A methionine on a helix of human adenylate kinase isoenzyme 1 offers a greasy foothold in a site that also holds a hydrophobic patch and several arginines. The binder considered here is a 69-residue minibinder. Every structure and outcome below is computed, and none is measured.

Target sequence: MEEKLKKTKIIFVVGGPGSGKGTQCEKIVQKYGYTHLSTGDLLRSEVSSGSARGKKLSEIMEKGQLVPLETVLDMLRDAMVAKVNTSKGFLIDGYPREVQQGEEFERRIGQPTLLLYVDAGPETMTQRLLKRGETSGRVDDNEETIKKRLETYYKATEPVIAFYEKRGIVRKVNAEGSVDSVFSQVCTHLDALK

Starting binder: EKLPMLRFFIKELEKDGKKYFIYFFEEDGEYWLALADEEENVLKQIYVYDFNEPFYPIHRELREFLESQ

Computed backbone of the complex, before any changes:
Amino acid sequence: MEEKLKKTKIIFVVGGPGSGKGTQCEKIVQKYGYTHLSTGDLLRSEVSSGSARGKKLSEIMEKGQLVPLETVLDMLRDAMVAKVNTSKGFLIDGYPREVQQGEEFERRIGQPTLLLYVDAGPETMTQRLLKRGETSGRVDDNEETIKKRLETYYKATEPVIAFYEKRGIVRKVNAEGSVDSVFSQVCTHLDALK
Amino acid sequence: EKLPMLRFFIKELEKDGKKYFIYFFEEDGEYWLALADEEENVLKQIYVYDFNEPFYPIHRELREFLESQ
Repeated sequence: MEEKLKKTKIIFVVGGPGSGKGTQCEKIVQKYGYTHLSTGDLLRSEVSSGSARGKKLSEIMEKGQLVPLETVLDMLRDAMVAKVNTSKGFLIDGYPREVQQGEEFERRIGQPTLLLYVDAGPETMTQRLLKRGETSGRVDDNEETIKKRLETYYKATEPVIAFYEKRGIVRKVNAEGSVDSVFSQVCTHLDALK
Repeated sequence: EKLPMLRFFIKELEKDGKKYFIYFFEEDGEYWLALADEEENVLKQIYVYDFNEPFYPIHRELREFLESQ
């Protein structure tokens, strides 16, 4: 099973809030049949399942302690192994968020085939998030907090992009335009994979 | 402003005989810790970049907000 993971397409999908990354992942699943794995969803599902690992995670988070990277990687690996015989490939969403996370993924699971970087730039993402905040009614989602969150995102993401660009596997998607125009760019990069 | 459906419970807090709850949720690729009342109304939420950092400062900030109300 794990040896098969090393031969399976693994796509890291990186994009900040307001980039439209989620919509693009949905369209990729629909067109290419990849298995979409979100680290946030995996964490939630594990905790909600009442598994031994989920109970341990609940205790860690209740105490305000660090969630171990090893636990996150084990959840990812288990989810990939469960689907490896039927999956056409994996979209890894929300991971990595730092270079170390990418290095540990490669050591423990396998090398990514491609990093798909969905980016609309800070100004466009700010405006999209401000508009979303107006309709959601959330009191903590204002321009100051949005700009600070985007600053944190870009500062953490830039080294990840640089790390994988040295390996020639980054494909940047300009997410400024319509959903369909952005997806056309995505398709160009994914269709080039063999 | 109600809690998103896809969330999970972290911790219970109490103030003046009333119960409050800290939840974790993800939205648009961003993580949040949210303080909510028994009716699932979000009173305050704090951004979390990633789950590989300790949450106790955020728990403290949410508790301090609750106590200031």

Substituted residues, spelled out in full, are always the binder's. Three-letter names, such as that methionine, Met61, are the target's unless marked as the binder's.

## Trial 1: Position 25

What happens on changing phenylalanine 25, a strand residue that grazes Arg138, to glutamate?

The design ranks lower than the start. Glutamate forms a salt bridge with Arg138, but this may not repay the loss of an aromatic ring from the binder's sheet.

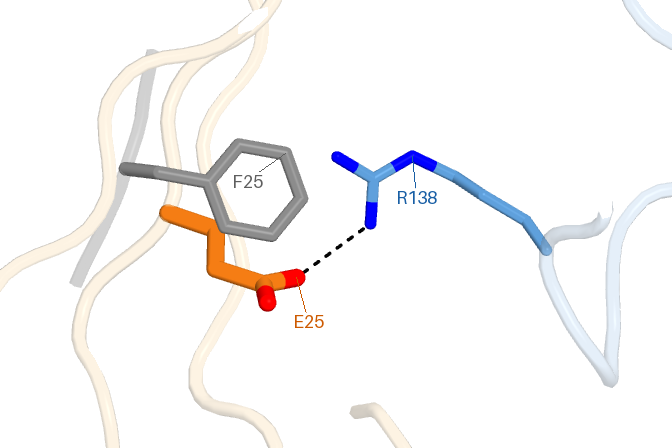
Phenylalanine 25 (gray) to glutamate (orange), beside the target's Arg138 (blue). Here and below, any dashes link polar atoms that lie close in one sampled model; a bond that most other predictions lack is treated as absent in the text.

## Trial 2: Position 31

Tyrosine 31 hydrogen-bonds to Thr39 and Arg97 and leans on the latter. How does asparagine fare there?

The substitution is predicted to be damaging. Asparagine hardly reaches Thr39, Gly40 or Arg97, and the binder shifts, suggesting that tyrosine helps position the starting design.

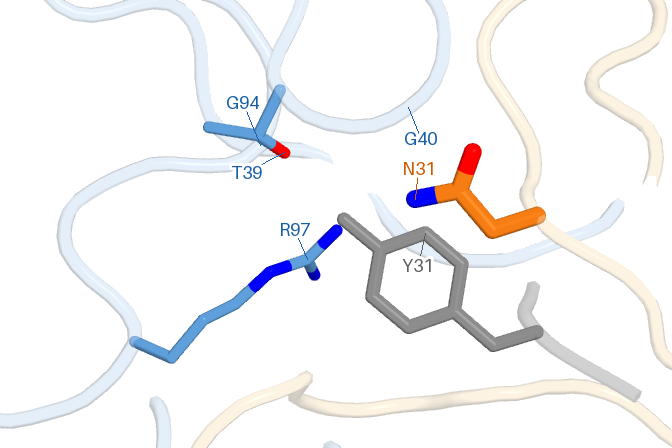
Tyrosine 31 to asparagine, with Thr39, Gly40 and Arg97.

## Trial 3: Positions 10, 28 and 51

Isoleucine 10 touches Met61; aspartate 28 meets Pro17, Gly18 and Arg132; phenylalanine 51 nestles against Thr39, Leu43, Val67 and Val72. What if they become valine, glutamate and isoleucine, respectively?

This ranks higher and becomes the best design so far. Valine keeps Met61, glutamate keeps the Arg132 salt bridge, and isoleucine retains Leu43, Val67 and Val72. The binder's Asn52 gains hydrogen bonds to Val67's backbone and Gln101, so its loop may sit better, though no single substitution can be credited.

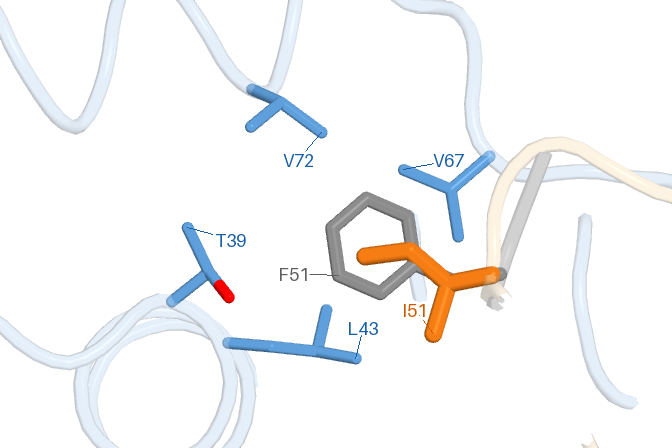
Phenylalanine 51 to isoleucine, among Thr39, Leu43, Val67 and Val72.

## Trial 4: Positions 10, 31 and 54

What follows from valine 10 to isoleucine, tyrosine 31 to valine and proline 54 to leucine? The old valine touches Met61, the tyrosine Thr39, Gly40 and Arg97, and the proline Leu66.

The variant ranks far lower. Leucine adds Gln65, but positions 10 and 31 keep only faint contacts. Lost packing or a floppier loop could be responsible.

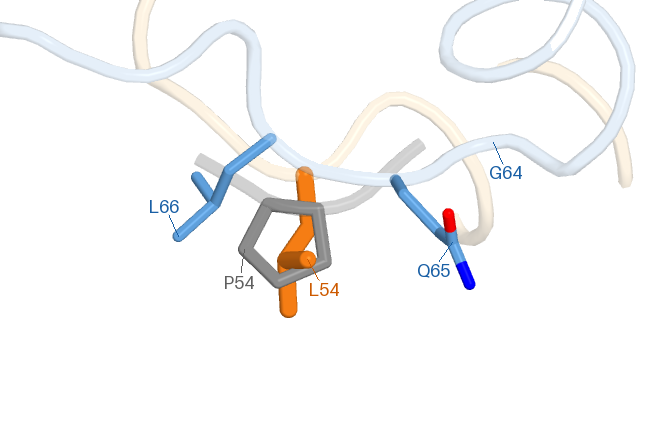
Proline 54 to leucine, near Gly64, Gln65 and Leu66.

## Trial 5: Positions 1, 7 and 11

Glutamate 1 rests on Gly137 and Arg138, arginine 7 brushes Arg44, and lysine 11 hydrogen-bonds to Glu62's backbone. Can glutamine, aspartate and histidine, respectively, replace them?

The set is predicted to be severely damaging. No reliable placement of the binder emerges, so contacts cannot explain the result.

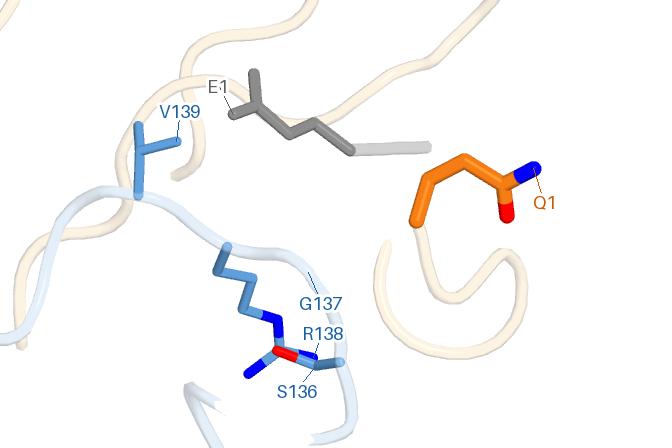
Glutamate 1 to glutamine, by Gly137, Arg138 and Val139.

## Trial 6: Positions 7, 25 and 47

How about arginine 7 to glutamate, phenylalanine 25 to glutamine and tyrosine 47 to aspartate? The arginine skims Arg44, the phenylalanine skims Arg138, and the tyrosine lies against Arg149.

Together they rank far lower. Position 25 loses steady contact, while aspartate pairs with Arg138 but approaches Asp140. Charge repulsion and the removal of aromatics from the sheet may both contribute.

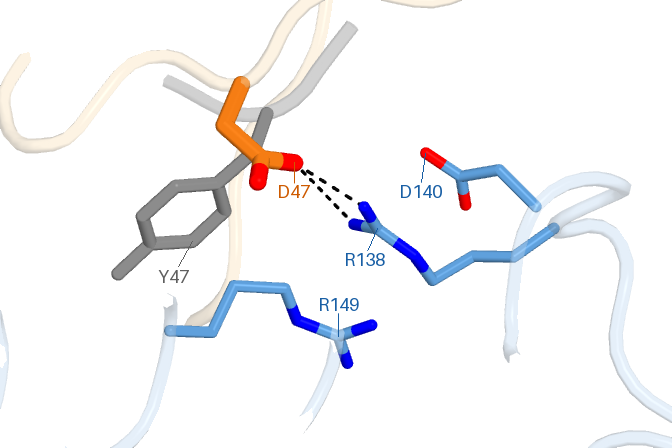
Tyrosine 47 to aspartate, with Arg138, Asp140 and Arg149.

## Trial 7: Positions 28, 42 and 47

Glutamate 28 pairs with Arg132, valine 42 touches Arg138, and tyrosine 47 touches Arg149. What do aspartate, isoleucine and phenylalanine do in their respective places?

Although each substitution is conservative, the design ranks far lower. Its modelled position is too uncertain to show why.

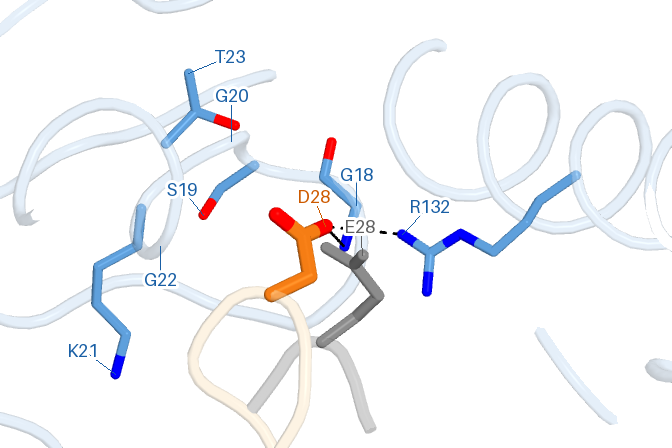
Glutamate 28 to aspartate, near Gly18, Lys21 and Arg132.

## Trial 8: Positions 28, 47 and 51

What comes of glutamate 28 to aspartate, tyrosine 47 to glutamine and isoleucine 51 to tryptophan? The old residues meet Arg132, Arg149 and the patch of Leu43, Val67 and Val72, respectively.

The combination is predicted to be very damaging. Aspartate regains Pro17 and Gly18, and tryptophan adds Thr39 and Tyr95, but glutamine nearly loses Arg149. That loss, or crowding by the large ring, may outweigh the gains.

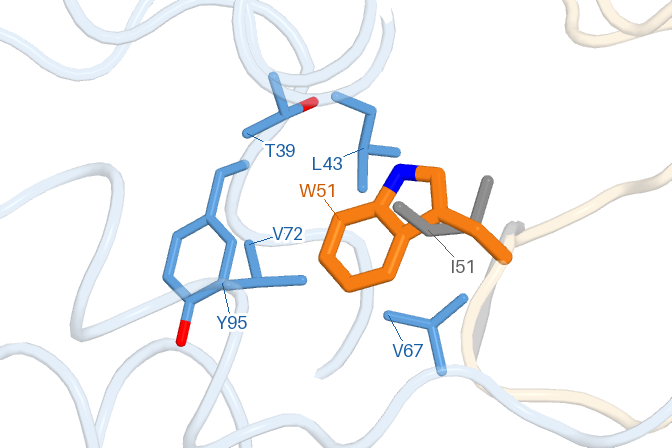
Isoleucine 51 to tryptophan, among Leu43, Val67, Val72 and Tyr95.

## Trial 9: Positions 2, 54 and 55

Lysine 2 hydrogen-bonds through its backbone to Arg138, proline 54 touches Leu66, and phenylalanine 55 covers Met61 and Gly64. What if they become glutamine, asparagine and aspartate, in that order?

The design ranks far lower and has no dependable modelled arrangement. Plausibly, polar side chains are poor partners for the greasy Met61 and Leu66.

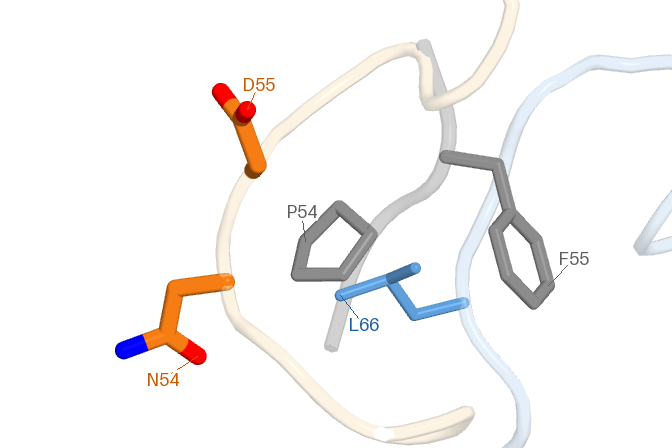
Phenylalanine 55 to aspartate and proline 54 to asparagine, near Leu66, with the old binder overlaid on the new pose.

## Trial 10: Positions 32, 52 and 59

How do tryptophan 32 to phenylalanine, asparagine 52 to glutamine and histidine 59 to isoleucine fare? Tryptophan touches Asp140 and Arg149, asparagine hydrogen-bonds to Val67 and Gln101, and histidine to Met61's backbone.

They are predicted to be damaging. Phenylalanine keeps only Arg149, glutamine trades Gln101 for Val72, and isoleucine's side chain cannot hydrogen-bond. Lost polar contacts, including the binder's Glu28 bridge to Arg132, are a likely cost.

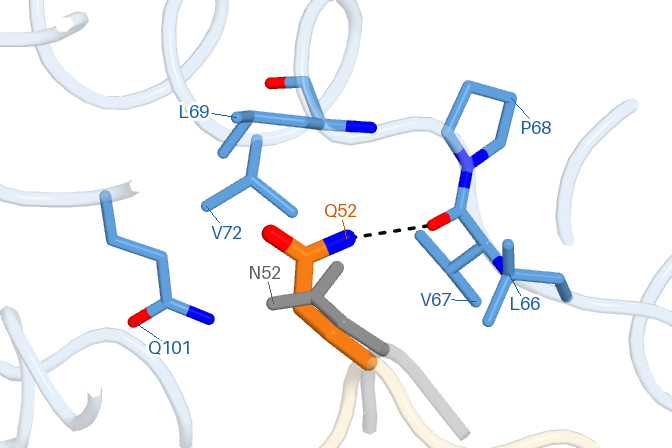
Asparagine 52 to glutamine, with Val67, Leu69, Val72 and Gln101.

## Trial 11: Positions 25, 31 and 59

Phenylalanine 25 grazes Arg138, tyrosine 31 hydrogen-bonds to Thr39, and histidine 59 to Met61. What is the effect of tyrosine, phenylalanine and isoleucine, respectively?

This variant ranks lower. Position 25 gains nothing, and the ring at 31 stays on Gly40 and Arg97, but the hydrogen bonds disappear. Isoleucine 59, shared with trial 10, is a suspect, although it is not tested alone.

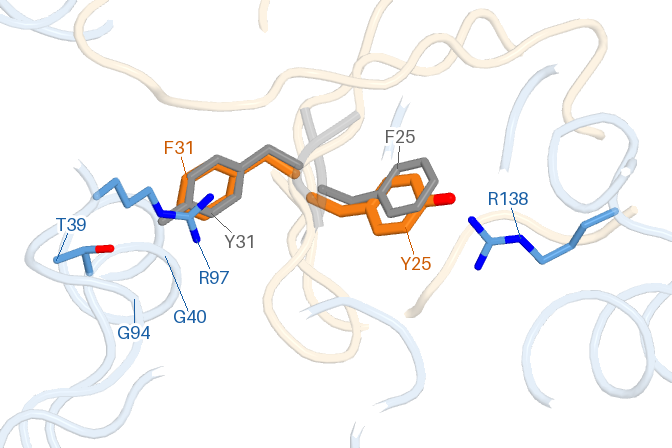
Tyrosine 31 to phenylalanine and phenylalanine 25 to tyrosine, with Thr39, Arg97 and Arg138.

## Trial 12: Positions 1, 42 and 51

What results from glutamate 1 to leucine, valine 42 to glutamate and isoleucine 51 to serine? The first two originals touch Arg138, and isoleucine fills the hydrophobic patch.

The change is predicted to be highly damaging, and the binder cannot be placed with confidence. Serine is probably too small and polar for the patch, though the other substitutions may contribute.

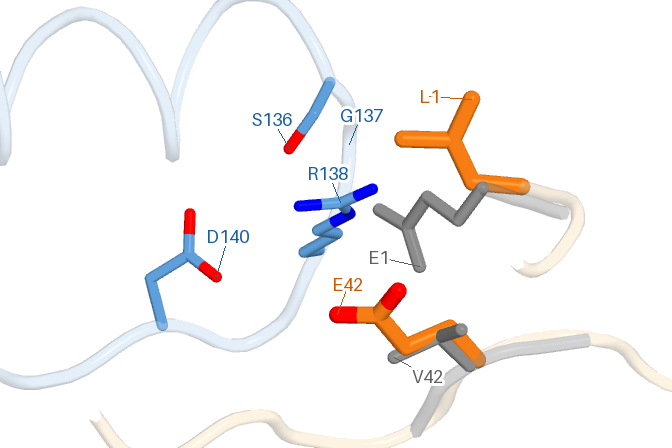
Glutamate 1 to leucine and valine 42 to glutamate, near Arg138 and Asp140, with the old binder overlaid on the new pose.

## Trial 13: Positions 31, 45 and 52

Tyrosine 31 hydrogen-bonds to Thr39, glutamine 45 to Arg138, and asparagine 52 to Val67 and Gln101. How do glutamine, arginine and tryptophan, respectively, compare?

They rank far lower. Glutamine keeps the Thr39 bond, arginine pairs with Asp140 but sits near the like-charged Arg138, and tryptophan spreads over Leu66, Leu69, Val72 and Tyr95. The binder's Ile51 loses Leu43, so crowding may compound repulsion.

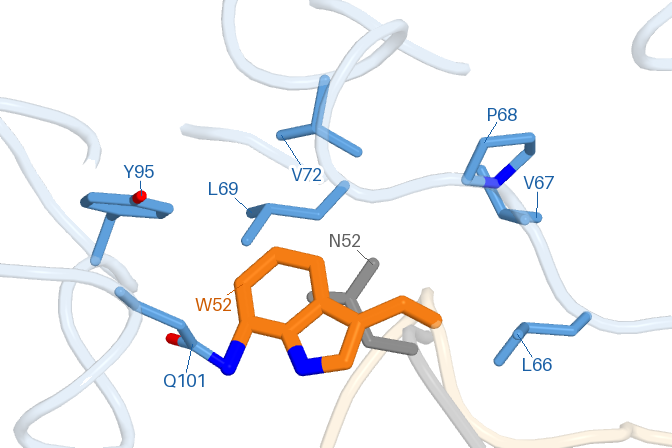
Asparagine 52 to tryptophan, among Leu66, Leu69, Val72 and Tyr95.

## Trial 14: Position 52

What about asparagine 52 to leucine alone, given that asparagine touches Leu69 and hydrogen-bonds to Val67 and Gln101?

It is predicted to be tolerated, ranking about level, and is not carried forward. Leucine lies against Val67, Leu69, Val72 and Gln101, so packing apparently offsets the lost hydrogen bonds.

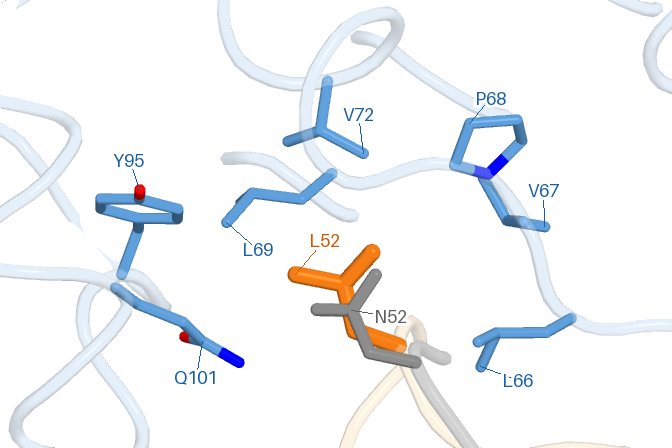
Asparagine 52 to leucine, with Val67, Leu69, Val72 and Gln101.

## Trial 15: Positions 1, 8 and 47

Glutamate 1 touches Gly137 and Arg138; phenylalanine 8 meets Leu43, Arg44, Val47 and Met61; tyrosine 47 rests on Arg149. What if they become glutamine, valine and glutamate, respectively?

The result ranks slightly higher and is now the best design so far. Glutamine hydrogen-bonds to Val139's backbone, valine touches Arg44, Val47 and Ser48, and glutamate forms a salt bridge with Arg149. Unlike aspartate in trial 6, it avoids Asp140, which may help, but the credit cannot be divided.

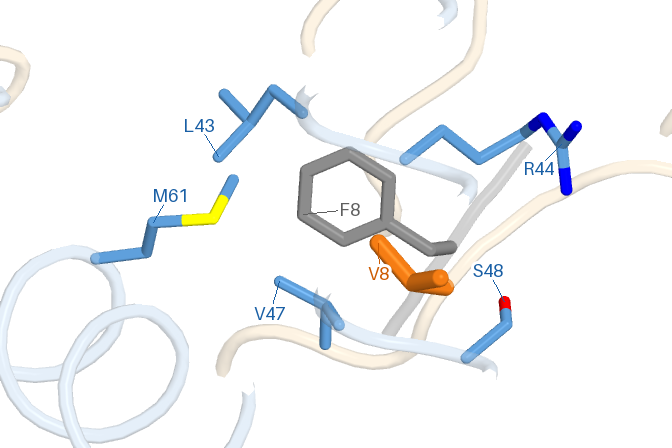
Phenylalanine 8 to valine, near Arg44, Val47, Ser48 and Met61.

## Trial 16: Position 31

Tyrosine 31 now hydrogen-bonds to Ser38 and touches Gly40. How does tyrosine 31 to asparagine fare in this setting?

The substitution is predicted to be advantageous and is kept. Asparagine merely brushes Gly40, so its own contacts do not explain the gain, though the binder's Glu30 escapes the like charge of Asp140. In contrast to trial 2, the tyrosine being replaced no longer holds Thr39 or Arg97, which may make it dispensable.

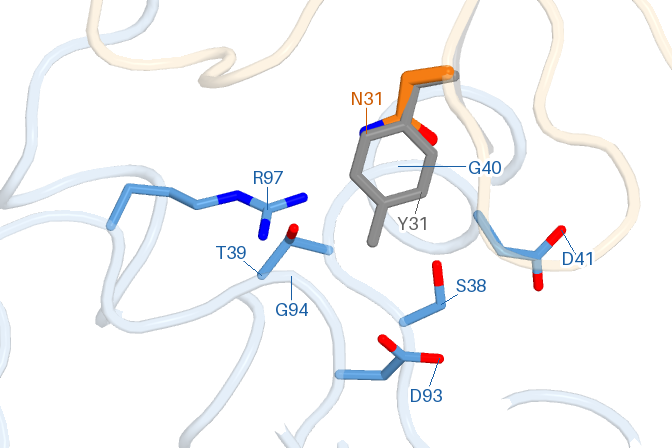
Tyrosine 31 to asparagine, with Ser38, Thr39, Gly40 and Arg97.

## What this target wants

The best design overall combines trials 3, 15 and 16 and ranks far higher than the start, with a confidently predicted interface.

Final binder: QKLPMLRVFVKELEKDGKKYFIYFFEEEGENWLALADEEENVLKQIEVYDINEPFYPIHRELREFLESQ

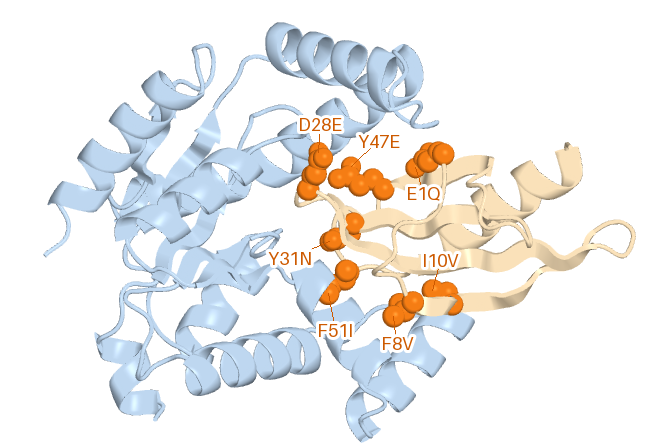
The final complex, with the target pale blue, the binder pale orange and side chains that differ from the start as orange spheres.

The predictions favor hydrophobic cover for Met61 and Leu66, supplied by the binder's Val10, Phe24, Pro54 and Phe55, and a medium-sized hydrophobic residue at binder position 51 against Leu43, Val67 and Val72. The binder's Asn52 and His59 add hydrogen bonds nearby, although leucine serves about equally at 52.

Toward Arg132, Arg138 and Arg149, the predictions favor acidic partners, namely glutamates at binder positions 28, 30 and 47. The binder's aromatic Trp32 and Tyr49 lie against Arg149 and Arg97, respectively. Binder position 31 depends on context, with tyrosine preferred in the starting design and asparagine in the final one.

The predictions disfavor glutamate at binder position 25, despite its salt bridge. Less certainly, because these substitutions come in groups, they also disfavor tryptophan at 51 or 52, polar residues at 51, 54 or 55, isoleucine at 59, and new charges placed beside like charges on the target.